# A minibinder against a fungal heme haloperoxidase family protein

The binder covered a largely hydrophobic helix on the target, a heme haloperoxidase family profile domain-containing protein from Sordariomyceta. Leucines, isoleucines and phenylalanines lined this surface, with an arginine and a lysine offering positive charge and a histidine lying nearby. The 63-residue binder met it with two helices.

Target sequence: MATRRRHNQATEHEYFRGRAEDRGPCPALNALANQNYLPRNGRNLTVAQVETALREALSMTSHLAASTTGQLKAVLRSDGTFDLTDLRKHGTIEHDRSFTRLDYRQGADNYTLQPDMFQSLLNDAGGGPLTVKTLARTYRRRAEEHKRSGGQPLSLRMRFINLGQSVSFYSVAQVDGKIPREAVDAFYLDERFTNEILEDRRPRTLLRLIGNMLKLLFFVYIVRV

Starting binder: MDKLLKEFIEEYSDMVKLVKDYFSSSGSGKSSKKVAILLSLTLYFLLTIFIKERLEEEKKKKN

Predicted structure:
């Protein structure tokens, strides 16, 4: 029954920046906790809670939500729960994310936004909106940085996952092929989804995510941005 | 109107358009094996997801 007022939704999901010690390396999961789609304390989360949050906040279909959360099994405790901080553990889920946002190479803090890395993401876009083309520049730059630092080549499975992660925020947040700067700032600096994103009820589907991954491949390997 | 089919067609058409626009703007008339491989991979992956989701839709209707 959909009798809840929009006022209740806005109040219930009001943004509050959680404590850094209660957060992990994934801006999307942190934002869901900061906006109470997940428990604000970021503790004792289940896969089902994350899937529900992805469907509720971001209009993900069940197929996309399930595909997005498949990696969480690696961090579950025996009772089937995890904390957002458990995602900090290098060599499980975190390692795959190092090519798009946070690099945990050499034991560095992999859960705090690195201002120079955020600036590099903006520089890849020339200060403009993020597109699949600019994300391809970021993808190539991060791959080269990983190689120069002595990082091991990713398996094909891990490269596939990394490609998906590289376009996941874009697939949620884009309008007419662009993520506006306000949404980029909110997501990376505040770990918050803008009202425009939350109110956009277009279904986010697995088919479209795959399509965006393939567009990224075009710009990375054929255009060679 | 079949939304899943529309999504499939739109995603494949978007890739074709990207390829056409790139080669038009670059002035290159050369075909590339990389392009053929990419379009084949695009069709393969999009079609695979389309069929899987279509079959799951049909199972739900029979329940």
């Amino acid at each position: 029954m959909a009798t809840r007022r929009r006022h209740n939704q806005a109040t219930e999901h009001e943004y509050f920046r959680g404590r850094a010690e209660d957060r992990g390396p994934c801006p999307a999961l942190n934002a869901l906790a900061n906006q109470n789609y997940l428990p604000r304390n970021g503790r004792n989360l289940t896969v089902a809670q994350v899937e529900t949050a992805l469907r509720e906040a971001l209009s993900m279909t069940s197929h996309l939500a399930a595909s997005t959360t498949g990696q969480l099994k690696a961090v579950l405790r025996s009772d089937g729960t995890f904390d957002l901080t458990d995602l900090r553990k290098h060599g499980t889920i975190e390692h795959d994310r190092s090519f798009t946002r946070l690099d945990y190479r050499q034991g560095a803090d992999n859960y705090t936004l690195q201002p120079d890395m955020f600036q590099s993401l903006l520089n890849d876009a020339g200060g403009g909106p993020l597109t699949v083309k600019t994300l391809a520049r970021t993808y190539r730059r991060r791959a080269e940085e990983h190689k120069r630092s002595g990082g091991q080549p990713l398996s094909l499975r891990m490269r596939f996952i990394n490609l998906g992660q590289s376009v996941s925020f874009y697939s949620v947040a884009q309008v007419d092929g662009k993520i506006p700067r306000e949404a980029v700032d909110a997501f990376y600096l505040d770990e918050r989804f803008t009202n425009e994103i939350l109110e956009d009820r277009r279904p986010r589907t697995l088919l479209r995510l795959i399509g965006n991954m393939l567009k990224l491949l075009f710009f990375v390997y054929i255009v060679r941005v | 109107m079949d939304k899943l089919l529309k999504e499939f067609i739109e995603e494949y058409s978007d890739m074709v358009k990207l390829v056409k626009d790139y080669f038009s703007s670059s002035g290159s008339g050369k075909s590339s094996k990389k392009v053929a491989i990419l379009l084949s991979l695009t069709l393969y992956f999009l079609l695979t997801i389309f069929i899987k989701e279509r079959l799951e839709e049909e199972k739900k209707k029979k329940n």

All structures and outcomes here were computed from predictions of the interface, and none was measured. Each candidate was built from and compared with the reference, the best design up to that point. His63 and all higher-numbered residues named below belong to the target, and the lower-numbered ones to the binder.

## Helix 1 beside Arg208

The first candidate, E7T/E11T, replaced two binder glutamates. Glu7 had rested on target Thr205 and Arg208, while Glu11 had formed salt bridges with Arg208 and Lys215. With these substitutions, predicted binding was comparable, and the starting design remained the reference. Thr7 lay against Leu207 and Arg208, but Thr11 only grazed the target. New hydrophobic contacts, including binder Phe8 and Phe50 on Leu207, may have offset the lost salt bridges.

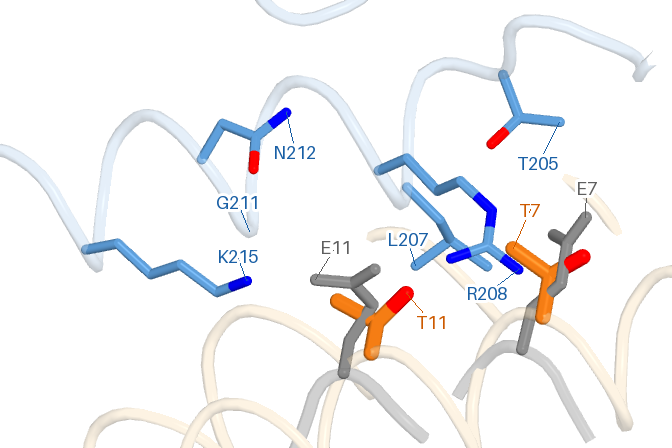
E7T/E11T near target Leu207, Arg208 and Lys215, with old side chains gray, new ones orange and target residues blue. Here and below, any dashes link polar atoms that lie close in one sampled model; the text counts only contacts that most of the models share.

## The patch around Phe218

V19P/L38Y changed Val19, which had touched target Phe218, and Leu38, which had touched Phe218 and Ile222. The prediction marked the pair as strongly affinity-reducing. The binder sat differently, with Tyr38 against Leu207, Ile210, Gly211 and Leu214, and Pro19 without a steady partner. Proline lacks the backbone hydrogen-bond donor that a helix uses and may have distorted helix 1, although its effect was not separated from the tyrosine's.

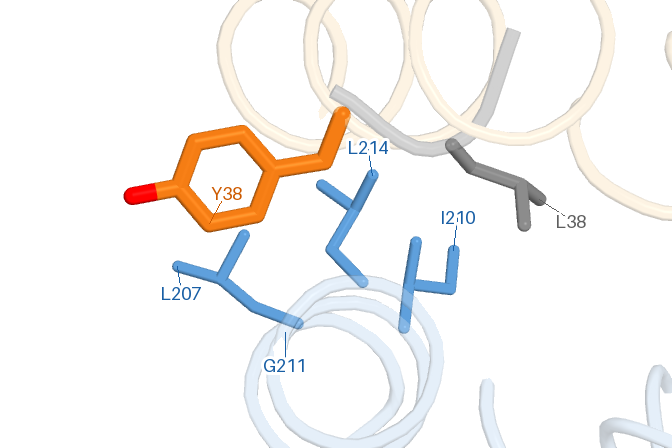
L38Y, with the binders superimposed, beside target Leu207, Ile210, Gly211 and Leu214.

In Y22R/F50L, the original Tyr22 had covered target Phe218 and Val223, while Phe50 had only brushed Leu207. The substitutions were expected to weaken the complex greatly. No reliable binding arrangement emerged. A charged arginine was plausibly a poor replacement for an aromatic ring on this nonpolar patch, though Phe50 may also have mattered.

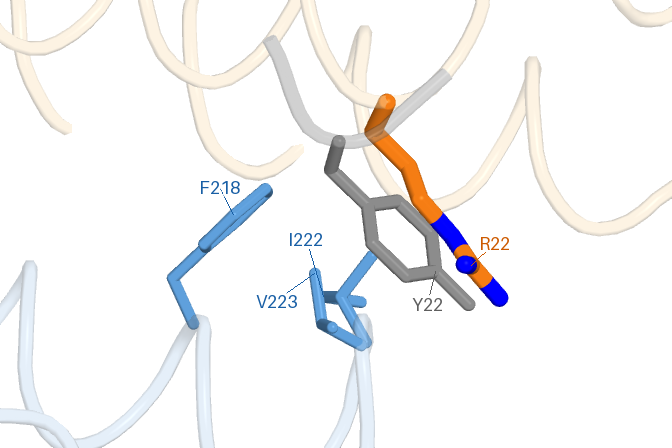
Y22R beside target Phe218, Ile222 and Val223.

## Helix 2 from Leu214 to His63

T42S/I49V shortened Thr42, which had lain against target Leu214, and Ile49, which had met Leu206 and Leu207. Carrying both, the binder was predicted to bind better, and it became the reference. Ser42 and Val49 kept the same partners, while binder Leu46 lost contact with Leu207. Smaller side chains may have let helix 2 settle more comfortably, but the contacts did not explain the gain.

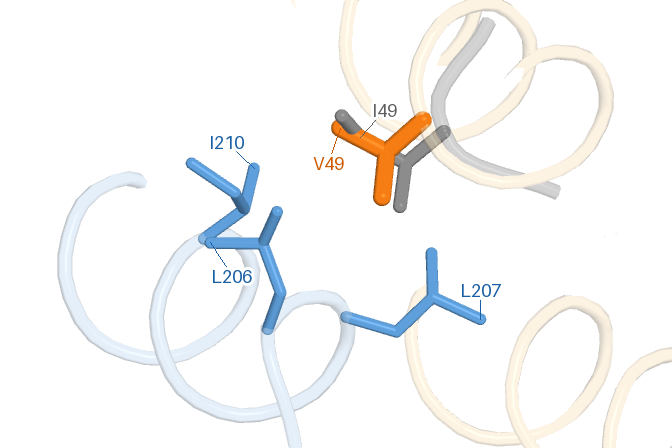
I49V beside target Leu206, Leu207 and Ile210.

On that background, D14E/E53F altered Asp14, salt-bridged to target Lys215, and Glu53, hydrogen-bonded to target His63. This variant's predicted affinity was lower than the reference's. Glu14 bridged to both Arg208 and Lys215, and Phe53 leaned on His63 and Leu206. Losing the hydrogen bond at position 53 may have been costly, but binder Glu56 gained one to His63, so the cause remained unclear.

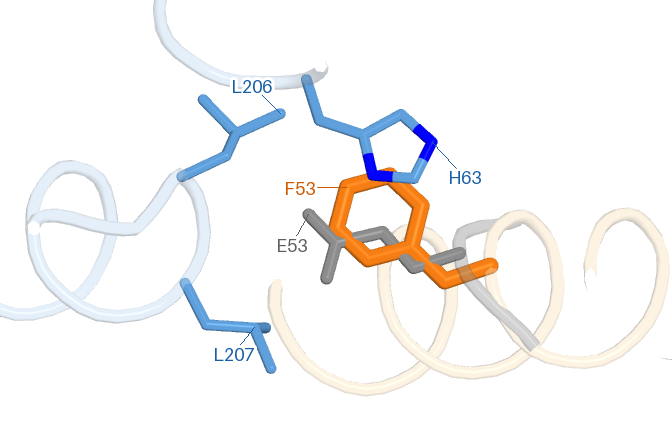
E53F beside target His63, Leu206 and Leu207.

## Around Lys215

E11K/M15L replaced Glu11, the partner of target Arg208 and Lys215, and Met15, which had rested on Leu214 and Lys215. Compared with the reference, it was predicted to reduce affinity sharply. Leu15 kept the methionine's partners. Lys11 touched Leu207 and Arg208, but the salt bridges at that position vanished, as did the one from binder Glu10 to Arg208. Placing a positive charge beside two basic residues was the likely problem.

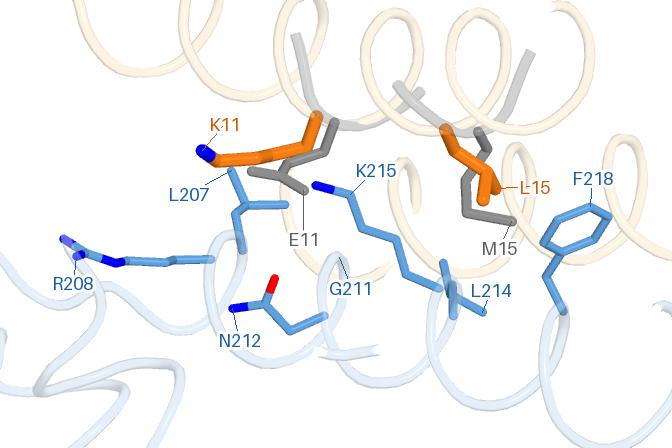
E11K/M15L beside target Arg208, Leu214 and Lys215.

L18F/E53R changed Leu18, nestled among target Lys215, Phe218 and Phe219, and Glu53, the partner of His63. With this pair in place, binding was expected to be far poorer. Both new residues retained their predecessors' contacts, but binder Glu7 lost its hydrogen bond to Thr205 and its packing against Arg208. The bulkier ring may have nudged helix 1, although the charge reversal at position 53 could also have contributed.

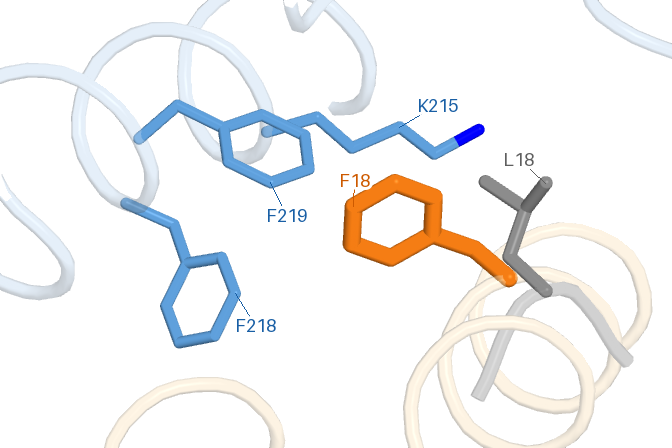
L18F, with the binders superimposed, beside target Lys215, Phe218 and Phe219.

E11D/K34F shortened Glu11, which had bridged to target Arg208 and Lys215, and replaced Lys34, which had sat near the like-charged Arg224. The computed verdict was strongly affinity-reducing. The binder could not be placed with confidence. Aspartate's shorter reach seemed an incomplete explanation, since the Thr11 candidate had managed without those salt bridges, and the new phenylalanine may have shared responsibility.

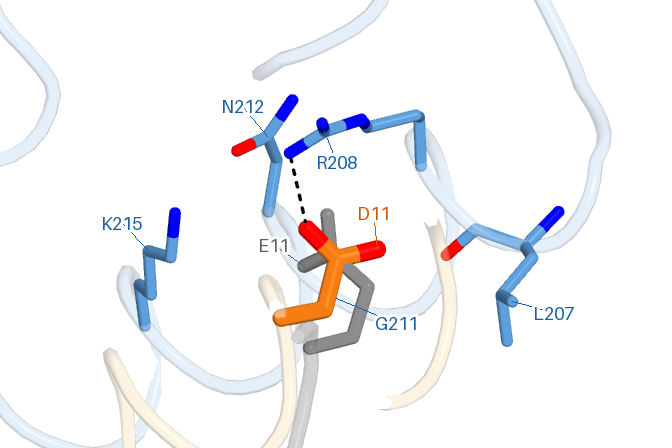
E11D beside target Arg208, Asn212 and Lys215.

## The Thr205 to Leu207 corner

V49L/E53T altered Val49, seated on target Leu206 and Leu207, and Glu53, bonded to His63. It was expected to weaken the complex substantially. The binder shifted, and neither new residue held a steady contact. Binder Ser42 also left Leu214, and Glu56 left His63. This end of helix 2 probably helped to position the whole binder.

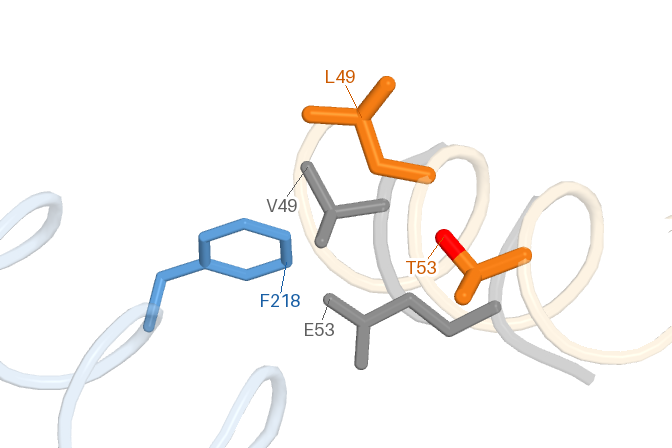
V49L/E53T, with the binders superimposed, shown with target Phe218.

E7W/M15S replaced Glu7, which had hydrogen-bonded to target Thr205 and touched Arg208, and Met15, which had lain across Leu214 and Lys215. Carrying these substitutions, the binder was predicted to bind far worse. No dependable complex was modelled. Tryptophan may have crowded a polar site, while serine offered little of methionine's hydrophobic surface.

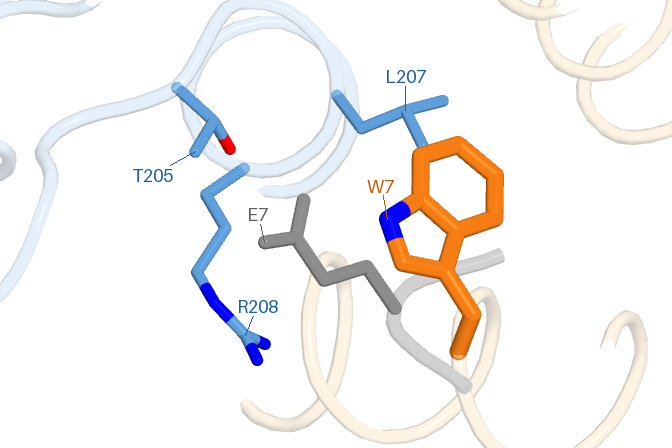
E7W, overlaid on the reference, beside target Thr205, Leu207 and Arg208.

## The hydrophobic stripe through Leu214

Y22G/S42L removed the Tyr22 ring from target Phe218 and Val223 and enlarged Ser42, which had touched Leu214. The variant's computed affinity was far lower than the reference's, and its placement was uncertain. Glycine probably sacrificed both packing and helix stability, and leucine may have been too large where serine and threonine had fitted.

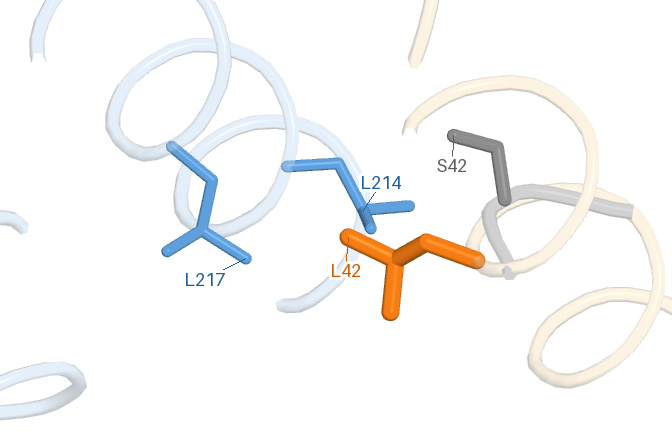
S42L, overlaid on the reference, beside target Leu214 and Leu217.

L38D/E53D put aspartates in place of Leu38, which had contacted target Phe218 and Ile222, and Glu53, which had reached His63. Relative to the reference, it was predicted to reduce affinity greatly. No trustworthy arrangement was found. Burying a carboxylate among nonpolar groups is costly, making Asp38 the likelier cause, though Asp53 may also have fallen short of the histidine.

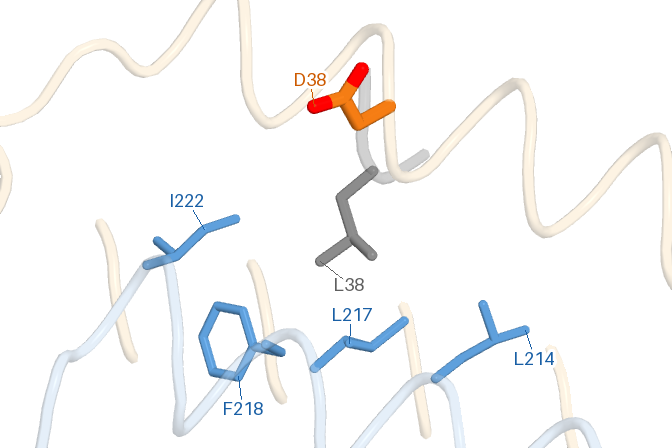
L38D, overlaid on the reference, beside target Leu214, Phe218 and Ile222.

E10L/L46A changed Glu10, salt-bridged to target Arg208, and Leu46, pressed against Ile210 and Leu214. With both substitutions made, predicted binding was much poorer. The model gave no clear position for the binder. Leucine could not form the salt bridge and alanine would fill less of the hydrophobic interface, so either loss might have been responsible.

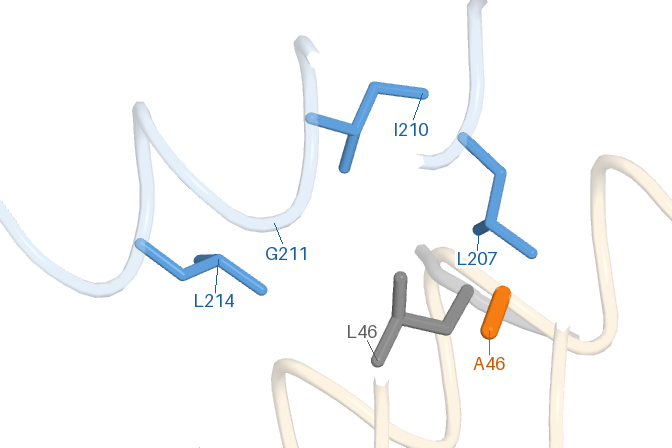
L46A beside target Leu207, Ile210 and Leu214.

## The Phe218, Phe219 and Ile222 cluster

L18Y/K34R replaced Leu18, which had touched target Lys215, Phe218 and Phe219, and Lys34, near Arg224. The prediction classed the pair as strongly affinity-reducing. Tyr18 kept the same partners, and Arg34 touched Ile222 while remaining near Arg224. Binder Glu53 lost its hydrogen bond to His63. These changes did not clearly explain so large a drop, but both candidates with a ring at position 18 fared badly, suggesting that leucine fitted better.

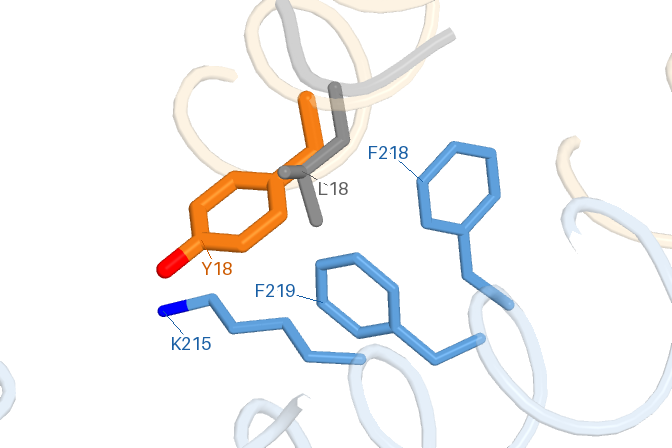
L18Y beside target Lys215, Phe218 and Phe219.

Y22W/V49A enlarged Tyr22, on target Phe218 and Val223, and trimmed Val49, on Leu206 and Leu207. It was expected to weaken the complex severely, and no binding mode could be assigned with confidence. Tryptophan may have been too bulky for its site, or alanine too small to reach the two leucines.

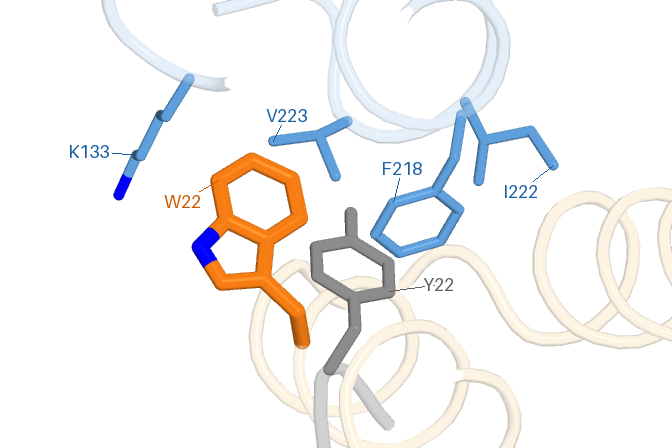
Y22W, overlaid on the reference, beside target Phe218, Ile222 and Val223.

D14E/L38F lengthened Asp14, the salt-bridge partner of target Lys215, and enlarged Leu38, which had rested on Phe218 and Ile222. Carrying this pair, the binder was predicted to bind better, and it became the reference. Glu14 kept the bridge to Lys215, although binder Glu11 lost its own, and Glu7 gained one to Arg208. Phe38 retained both partners and also reached Leu214. Its broader hydrophobic coverage plausibly helped, but neither substitution was tested alone, and D14E had also appeared in a losing pair.

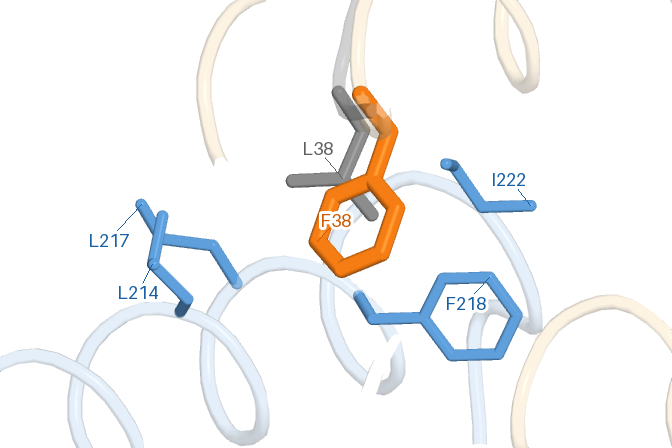
L38F beside target Leu214, Phe218 and Ile222.

## The interface as a whole

The best design overall carried D14E/L38F/T42S/I49V. It was predicted to bind better than the starting design, with a confidently modelled interface.

Final binder: MDKLLKEFIEEYSEMVKLVKDYFSSSGSGKSSKKVAIFLSLSLYFLLTVFIKERLEEEKKKKN

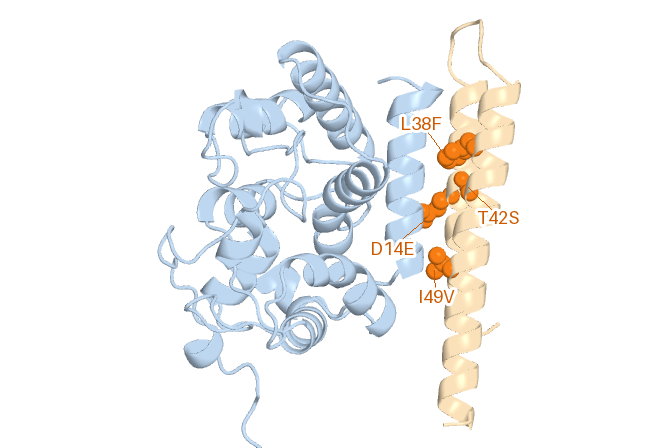
The final complex, with the target pale blue, the binder pale orange and the D14E/L38F/T42S/I49V side chains as orange spheres.

The predictions favored a closely fitted hydrophobic core with an acidic edge. On the binder, Met15 and Leu18 supplied nonaromatic bulk around target Leu214, Lys215 and Phe218, while Tyr22 and Phe38 laid rings against Phe218 and Ile222. Along helix 2, the preferred combination was a small residue at 42, leucine at 46 and a compact, branched valine at 49. Glutamates at 7, 10, 11 and 14 complemented target Arg208 and Lys215, although threonines at 7 and 11 were tolerated together. Glu53 met target His63, and every candidate that replaced it fared worse.

Because substitutions came in pairs, these individual preferences remained inferences. The predictions argued against positive charge at binder position 11, charged residues on the Phe218 patch, and proline or glycine within helix 1. They also favored matching side-chain size to each site, avoiding extra bulk at 18, 22 and 42 and very small residues at 15, 46 and 49.